The target is a P-II family nitrogen regulator from unclassified Cyanobacteriota, possibly just one domain of it.

Target sequence: MKKIEAIVLEEQVDAIKQSLEAAGYVGMTVFPVKGRGSEGGIDLRWRATTYTVDFLPKVLVMIVVNEDVLNHVISLIVRSCQAPEFDPDPDHRSEHAQSWGKIFVSPVEQAISIRTALQRR

Starting binder: MSLLEQILEVFGDNAEVKRYRASMVIKFPDGIRVKLYLLEEDEDDPEKNLYLLQVSRIRNGKIVKARSYFFKGDKIPLDVLREANRYVKQ

A model of the two together, with the target as the first chain:
Amino acid sequence: MKKIEAIVLEEQVDAIKQSLEAAGYVGMTVFPVKGRGSEGGIDLRWRATTYTVDFLPKVLVMIVVNEDVLNHVISLIVRSCQAPEFDPDPDHRSEHAQSWGKIFVSPVEQAISIRTALQRR
Amino acid sequence: MSLLEQILEVFGDNAEVKRYRASMVIKFPDGIRVKLYLLEEDEDDPEKNLYLLQVSRIRNGKIVKARSYFFKGDKIPLDVLREANRYVKQ
Repeated sequence: MKKIEAIVLEEQVDAIKQSLEAAGYVGMTVFPVKGRGSEGGIDLRWRATTYTVDFLPKVLVMIVVNEDVLNHVISLIVRSCQAPEFDPDPDHRSEHAQSWGKIFVSPVEQAISIRTALQRR
Repeated sequence: MSLLEQILEVFGDNAEVKRYRASMVIKFPDGIRVKLYLLEEDEDDPEKNLYLLQVSRIRNGKIVKARSYFFKGDKIPLDVLREANRYVKQ
């Protein structure tokens, strides 16, 4: 089994949820987080004042899946994050790659349903 | 007057609003979008809250212009709102 941890924007969570539910993947846990992503210390300039944004509010979406569906679930998440969330403000735009999401995949040795474990006893 | 009401007063009230835990997304006609982030919250004094206001124009599914502003407290400087509205509608 694999654990998927996707760090995404708050407005992307509903699209991810709907896409996964439509494909039959219902297990999902979400955590509010703050992340320093592709914004990487974005300088905002206004009225001769500069403010550096170090962290933005984001969401960690956690999903545990069997390995045979892993790539399908990843593709659903990626497509849900491809919305036109491009911030091209030339005054604040970084020349480096603009990444506003990341997916981590790790092994899960065991996933135990508490209800099923109680029923076996 | 809420932050949302201040935005609507300048940008118009024909808007679709979605609220999140630390952000709000407001869509207007003609592909105009306003996004408000709560970047830093002061638990004791809401006038110290730091916000990021982003305005963008979307055409054919692509962002064609965008600009960002920041402010503190529960009142958006009116010159910020007017400049943001003028910029995104030009």

All structures and changes in binding described here are computed predictions, unconfirmed by measurement.

## Variant 1: E83K

Would E83K likely compromise the binder's hold on the target?

Result: Yes, the hold is predicted to weaken. The swap turns a negative charge positive in the binder's second helix. Neither version docks reliably, so no contact explains the decline. The starting design remains the parent sequence.

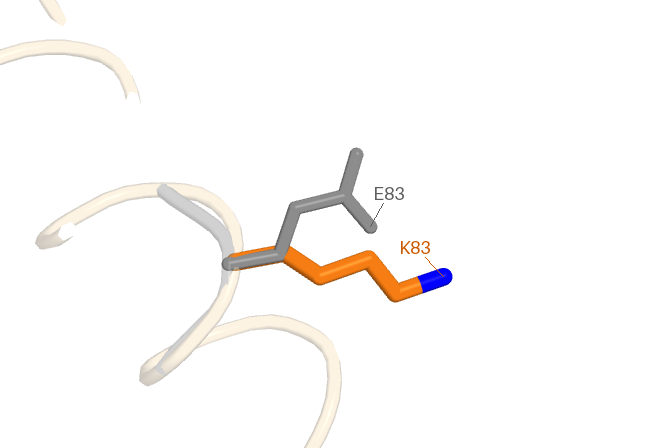
E83K, with no target residue near enough to draw; close-ups show old side chains gray, new ones orange and target residues blue. Only one of the repeated predictions is pictured each time, with dashes for its possible hydrogen bonds; the discussion ignores those that don't recur across predictions.

## Variant 2: F70L

Assume F70L is introduced. Is binding predicted to drop?

Result: No, it is predicted to rise. The binder now settles into a credible position, with Leu70, on its fifth strand, against the target's Leu44 and Tyr51. A smaller, branched side chain may fit this hydrophobic patch better than a rigid ring. This becomes the parent sequence.

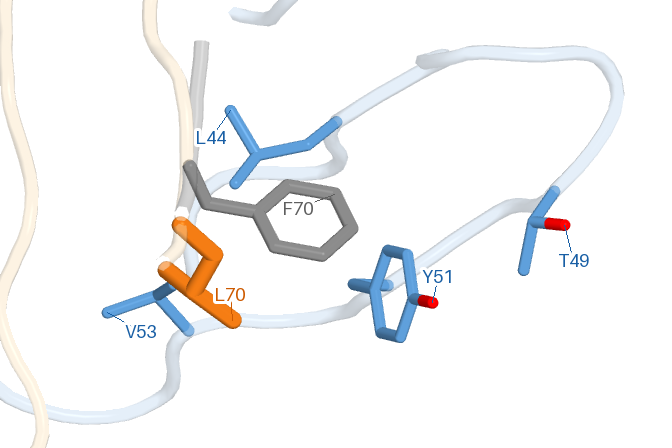
F70L with target Leu44, Thr49, Tyr51 and Val53.

## Variant 3: L52R

Does L52R compromise predicted binding relative to the parent sequence?

Result: No, it roughly matches it. On the fourth strand, Arg52 touches target Leu44 as leucine did, perhaps through its hydrocarbon stem. The binder shifts: its Lys35 reaches target Glu11 and Glu85 and its Gln54 meets Pro90, while its Leu39 loses a backbone hydrogen bond to target Lys34. The swap is not kept.

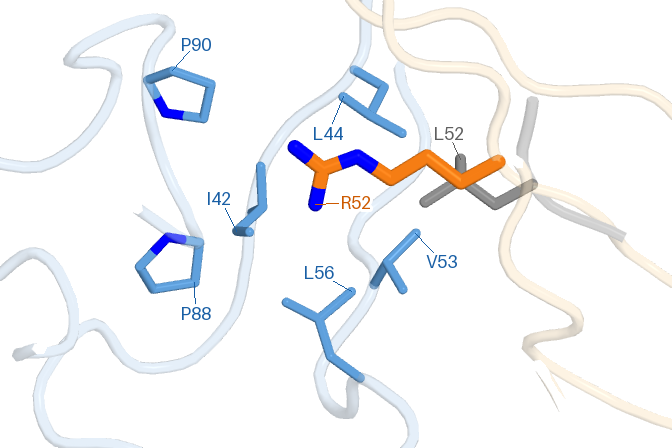
L52R with target Ile42, Leu44, Val53 and Pro90.

## Variant 4: R21F

Is the R21F variant predicted to improve on the parent sequence?

Result: Yes, an improvement. Arg21, in a binder loop, touched only Pro32 on the target. Phe21 lies against Val30, Pro32 and Val59, a nonpolar cluster that plausibly prefers a ring to a charge, and its backbone hydrogen-bonds to Glu10.

The binder also repositions, adding a salt bridge from its Lys18 to target Asp14 and bringing its Val25 and Arg33 against Phe86 and Glu85, respectively. R21F is carried forward.

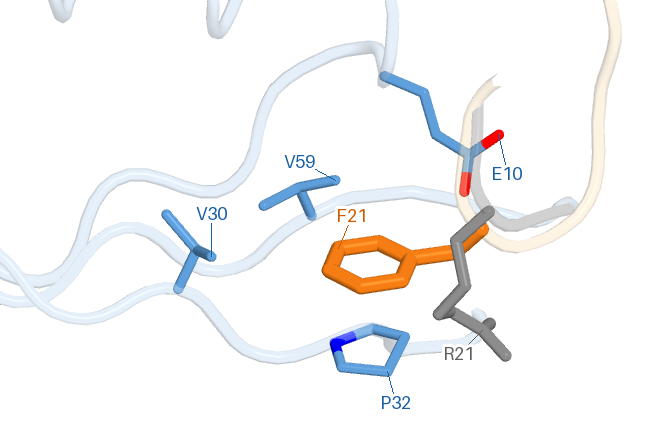
R21F with target Glu10, Val30, Pro32 and Val59.

## Variant 5: Q54V and L70M

Are Q54V and L70M together deleterious to binding?

Result: Yes, severely so in the prediction. The binder no longer finds a dependable placement. Previously its Gln54, on the fourth strand, hydrogen-bonded to the target's Asp87 backbone, and its Leu70 rested on Leu44 and Tyr51. Valine may be too short, or flexible methionine a poorer fit, but the effects cannot be separated. Both swaps are dropped.

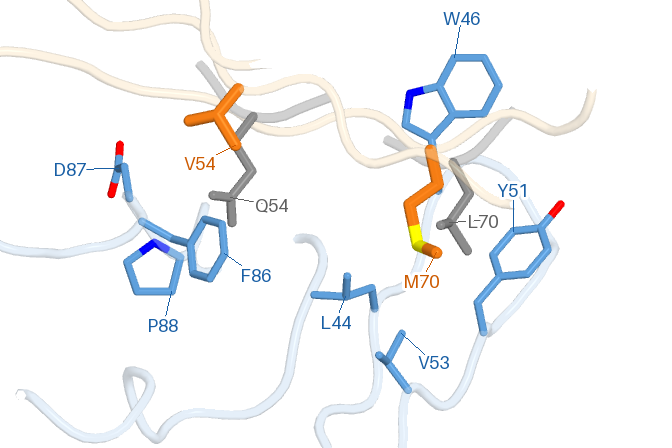
Q54V and L70M with target Leu44, Tyr51, Phe86 and Asp87.

## Variant 6: Y37S and I63V

With Y37S and I63V, is binding tightened or loosened?

Result: Tightened, according to the prediction. On the third strand, Ser37 only grazes target Pro57, where tyrosine made firm contact. On the fifth, Val63 touches just Glu85, whereas isoleucine spanned target Pro84 through Asp87.

Binder Ser56 gains contact with target Phe86, but Phe21 loses its hydrogen bond to Glu10, and Arg33 its packing against Glu85. These mostly shrinking contacts do not explain the gain, and neither swap can be credited alone. Both join the parent sequence.

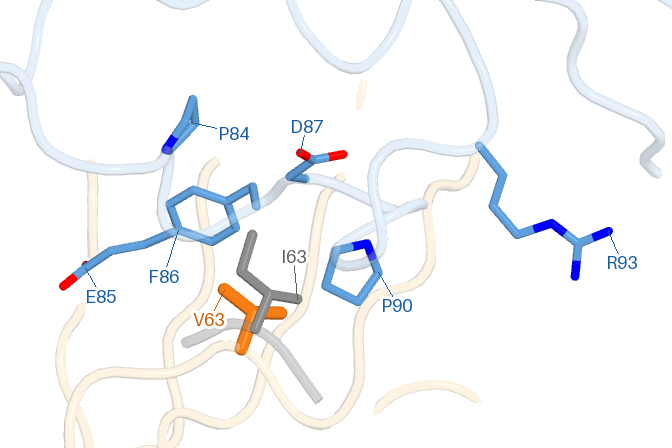
I63V with target Pro84, Glu85, Phe86 and Asp87.

## Variant 7: Q54M and S68T

Would Q54M with S68T likely compromise the binder's hold?

Result: Unlikely; the hold is expected to tighten. Gln54 was by now touching target Phe86, and Met54 extends this to Pro88. On the fifth strand, Ser68 merely brushed target Leu44; Thr68 sits against Leu44 and Pro88 and hydrogen-bonds to the Asp87 backbone. Added nonpolar surface plausibly suits this region, though the credit cannot be divided.

Binder Phe21 regains its bond to Glu10, and Phe71 and Lys72 meet target Trp46. Binder Val25 leaves Glu11, and Val80 leaves Trp46. Both swaps are carried forward.

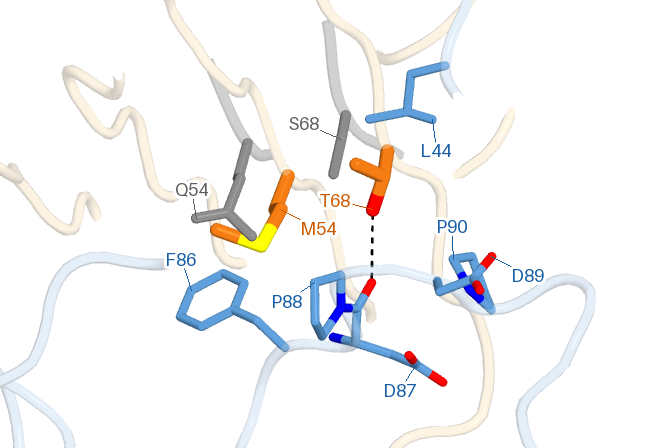
Q54M and S68T with target Leu44, Phe86, Asp87 and Pro88.

## Variant 8: L39K and M54Y

Assume L39K and M54Y are introduced. Is binding predicted to drop?

Result: Yes, predicted to drop sharply. No reliable docking remains. Binder Leu39, on the third strand, had nestled against target Val53 and Pro57, its backbone bonded to Lys34, while Met54 covered Phe86 and Pro88. A charge at the first nonpolar site or a bulky ring at the second could be responsible. Neither is kept.

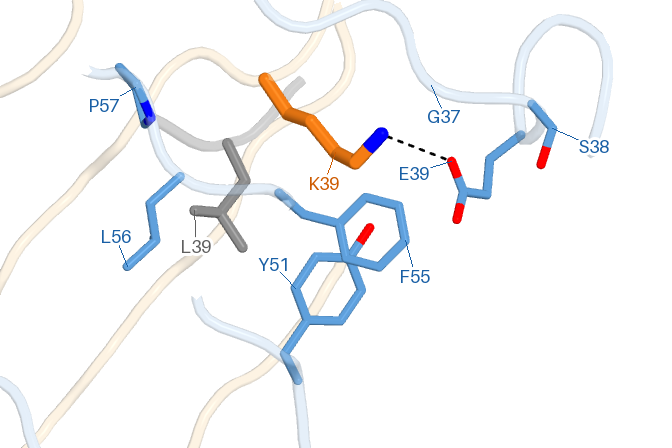
L39K with target Tyr51, Phe55, Leu56 and Pro57.

## Variant 9: I58N

Does I58N compromise predicted binding relative to the parent sequence?

Result: No, it is about level. Asn58, on the fourth strand, keeps isoleucine's contact with target Glu85 and adds a hydrogen bond to its backbone. Binder Val63, Ala66 and Thr68 gain contacts with Phe86, Pro90 and the Pro88 backbone, respectively. The new bonds may only repay the cost of displacing water. Ile58 stays.

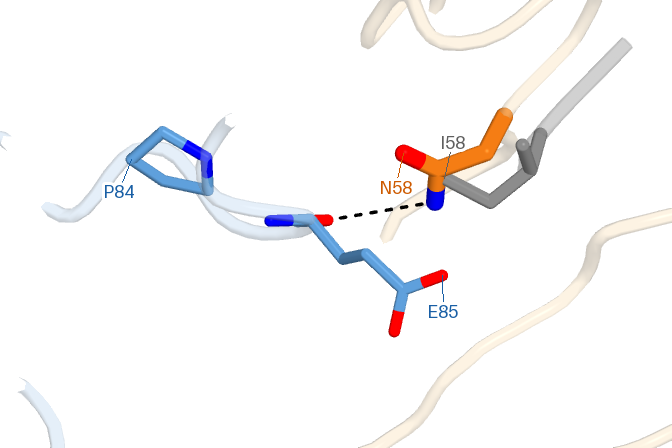
I58N with target Pro84 and Glu85.

## Variant 10: L70Y

Is the L70Y variant predicted to improve on the parent sequence?

Result: No, a large step backward. Tyr70 keeps target Leu44 but loses Tyr51. The binder shifts, pulling its Val25, Arg33 and Lys35 off target Phe86. A new hydrogen bond from binder Tyr20 to Asp14 and a salt bridge from binder Arg67 to Asp91 do not compensate. As with the original phenylalanine, a ring seems to fit poorly here, so Leu70 stays.

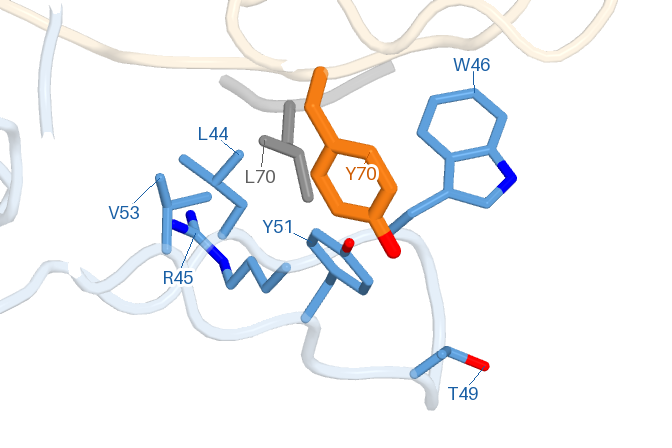
L70Y with target Leu44, Trp46, Tyr51 and Val53.

## Variant 11: R33Y

Is R33Y deleterious to binding?

Result: Yes, it is predicted to be strongly deleterious. Arg33, on the third strand, formed a salt bridge with target Glu85 while leaning on Phe86. Tyrosine touches both but lacks the positive charge, a likely cause of the decline. Binder Thr68 also loses its packing against Pro88, and its hydrogen bond moves from the Asp87 backbone to that of Pro88. Arg33 is retained.

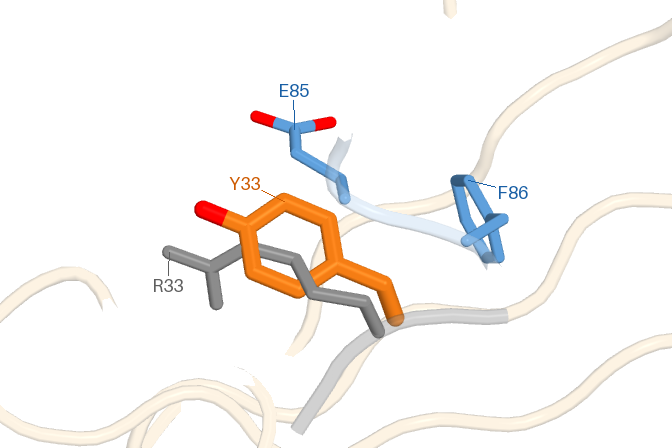
R33Y with target Glu85 and Phe86.

## Variant 12: V34I and I58V

With V34I and I58V, is binding tightened or loosened?

Result: Seemingly neither, in the prediction. Binder position 34, on the third strand, skims target Phe86 with either side chain, and position 58 still meets Glu85. Binder Ala66 gains contact with Pro90 and Thr68 bonds to the Pro88 backbone, without evident benefit. The parent sequence stands.

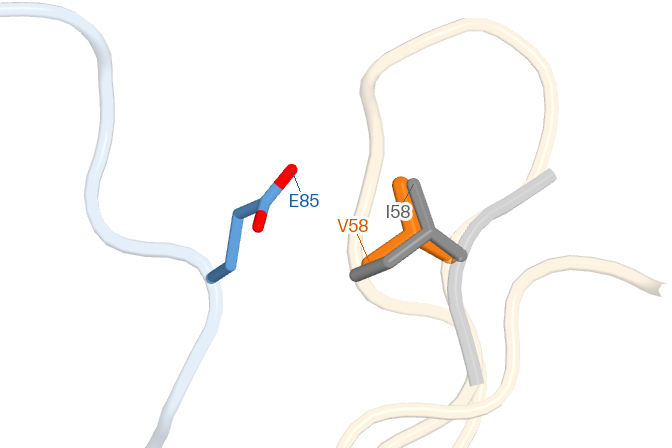
I58V, from the paired swaps, with target Glu85.

## Variant 13: V34I

Would V34I alone likely compromise the binder's hold?

Result: Unlikely; the predicted hold stays about the same. Binder Ile34, like valine, is only marginally in touch with target Phe86, so its extra carbon apparently adds little to the interface. Val34 stays.

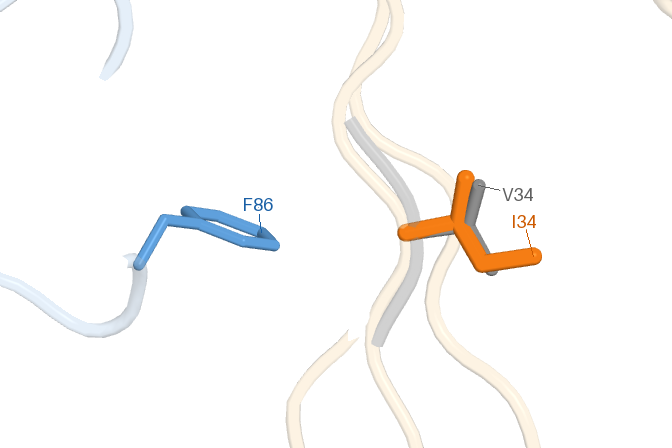
V34I with target Phe86.

## Variant 14: I58V

Assume I58V alone is introduced. Is binding predicted to drop?

Result: No, it is predicted to stay level. The shorter Val58 still reaches target Glu85. The paired swaps were therefore not masking opposite effects, and this binder position appears tolerant. The swap is not adopted.

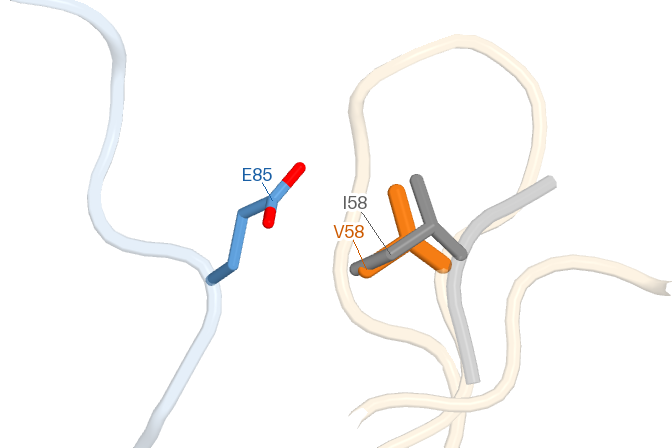
I58V with target Glu85.

## Variant 15: Y20L and L50E

Do Y20L and L50E compromise predicted binding relative to the parent sequence?

Result: Yes, they compromise it. Leu20, in a binder loop, touches target Glu10 and Glu11 as tyrosine did. Position 50, on the fourth strand, makes no lasting target contact either way.

The changes lie elsewhere: binder Leu70 leaves Leu44, and Phe71 and Lys72 leave Trp46. These losses may outweigh new salt bridges from binder Glu40 and Asp79 to target Lys34 and Arg47, and Phe21's added contact with Val13. Which swap is responsible is unclear, and both are dropped.

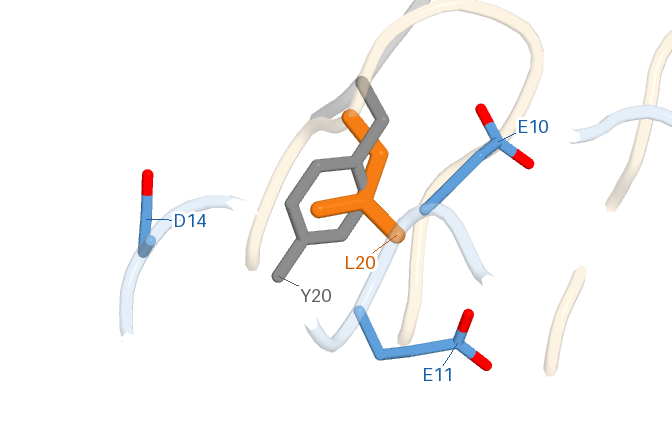
Y20L with target Glu10, Glu11 and Asp14.

## Variant 16: L39F and F71D

Is the variant with L39F and F71D predicted to improve on the parent sequence?

Result: No, it falls far behind. Binder Phe39 keeps the backbone bond to target Lys34 and the contact with Val53, but loses Pro57. On the fifth strand, small, charged Asp71 scarcely reaches Trp46, which phenylalanine lay against.

Binder Pro77 also leaves Trp46, although Leu70 now meets it and Leu52 touches Leu44. Poorer hydrophobic packing at either swapped site could explain the decline. Neither swap is kept.

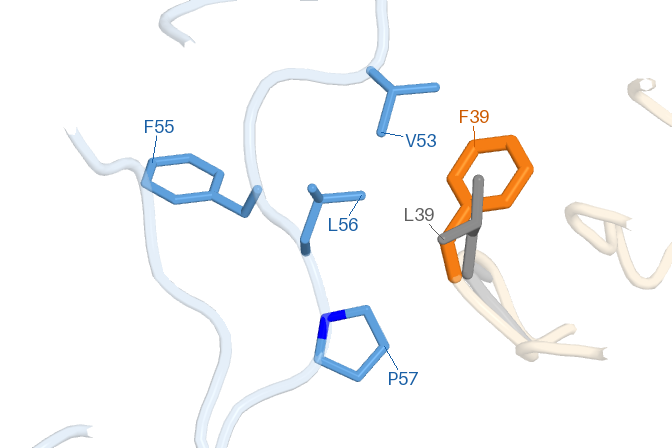
L39F with target Val53, Phe55, Leu56 and Pro57.

## The overall best design

Variant 7 is the best, carrying R21F, Y37S, Q54M, I63V, S68T and F70L. It has a confidently modelled interface and is predicted to bind far better than the starting design.

Final binder: MSLLEQILEVFGDNAEVKRYFASMVIKFPDGIRVKLSLLEEDEDDPEKNLYLLMVSRIRNGKVVKARTYLFKGDKIPLDVLREANRYVKQ

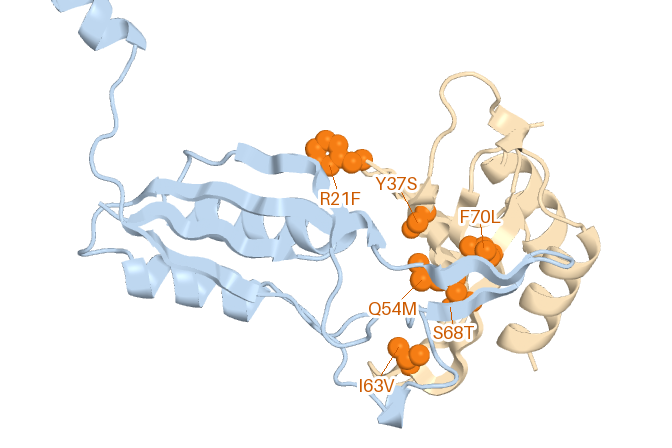
The final complex, with the target pale blue, the binder pale orange and side chains that differ from the start as orange spheres.

## What does this target want from a binder?

The predictions favor well-fitted nonpolar side chains on the target's hydrophobic patches. The clearest cases are binder Phe21 against Val30, Pro32 and Val59, and binder Leu70 against Leu44 and Tyr51. Binder Leu39 on Val53 and Pro57, and Phe71 on Trp46, also look worth keeping, though they were changed only in pairs.

Along the target's Glu85 to Pro88 loop, the predictions favor a positive Arg33 facing Glu85, with flexible, nonpolar Met54 and small, hydrogen-bonding Thr68 as a pair. In the final model, binder Ser23 and the backbone of residues 21 and 22 also hydrogen-bond to target Glu10, and Lys35 forms a salt bridge with Glu11.

Binder positions 34, 52 and 58 tolerate the swaps tried. The predictions argue against an aromatic ring at 70, replacing Arg33 with tyrosine and, less certainly, charges at 39 or 71 and a ring at 39 or 54. Extra hydrogen bonds or salt bridges do not by themselves improve predicted binding, particularly when hydrophobic packing is lost.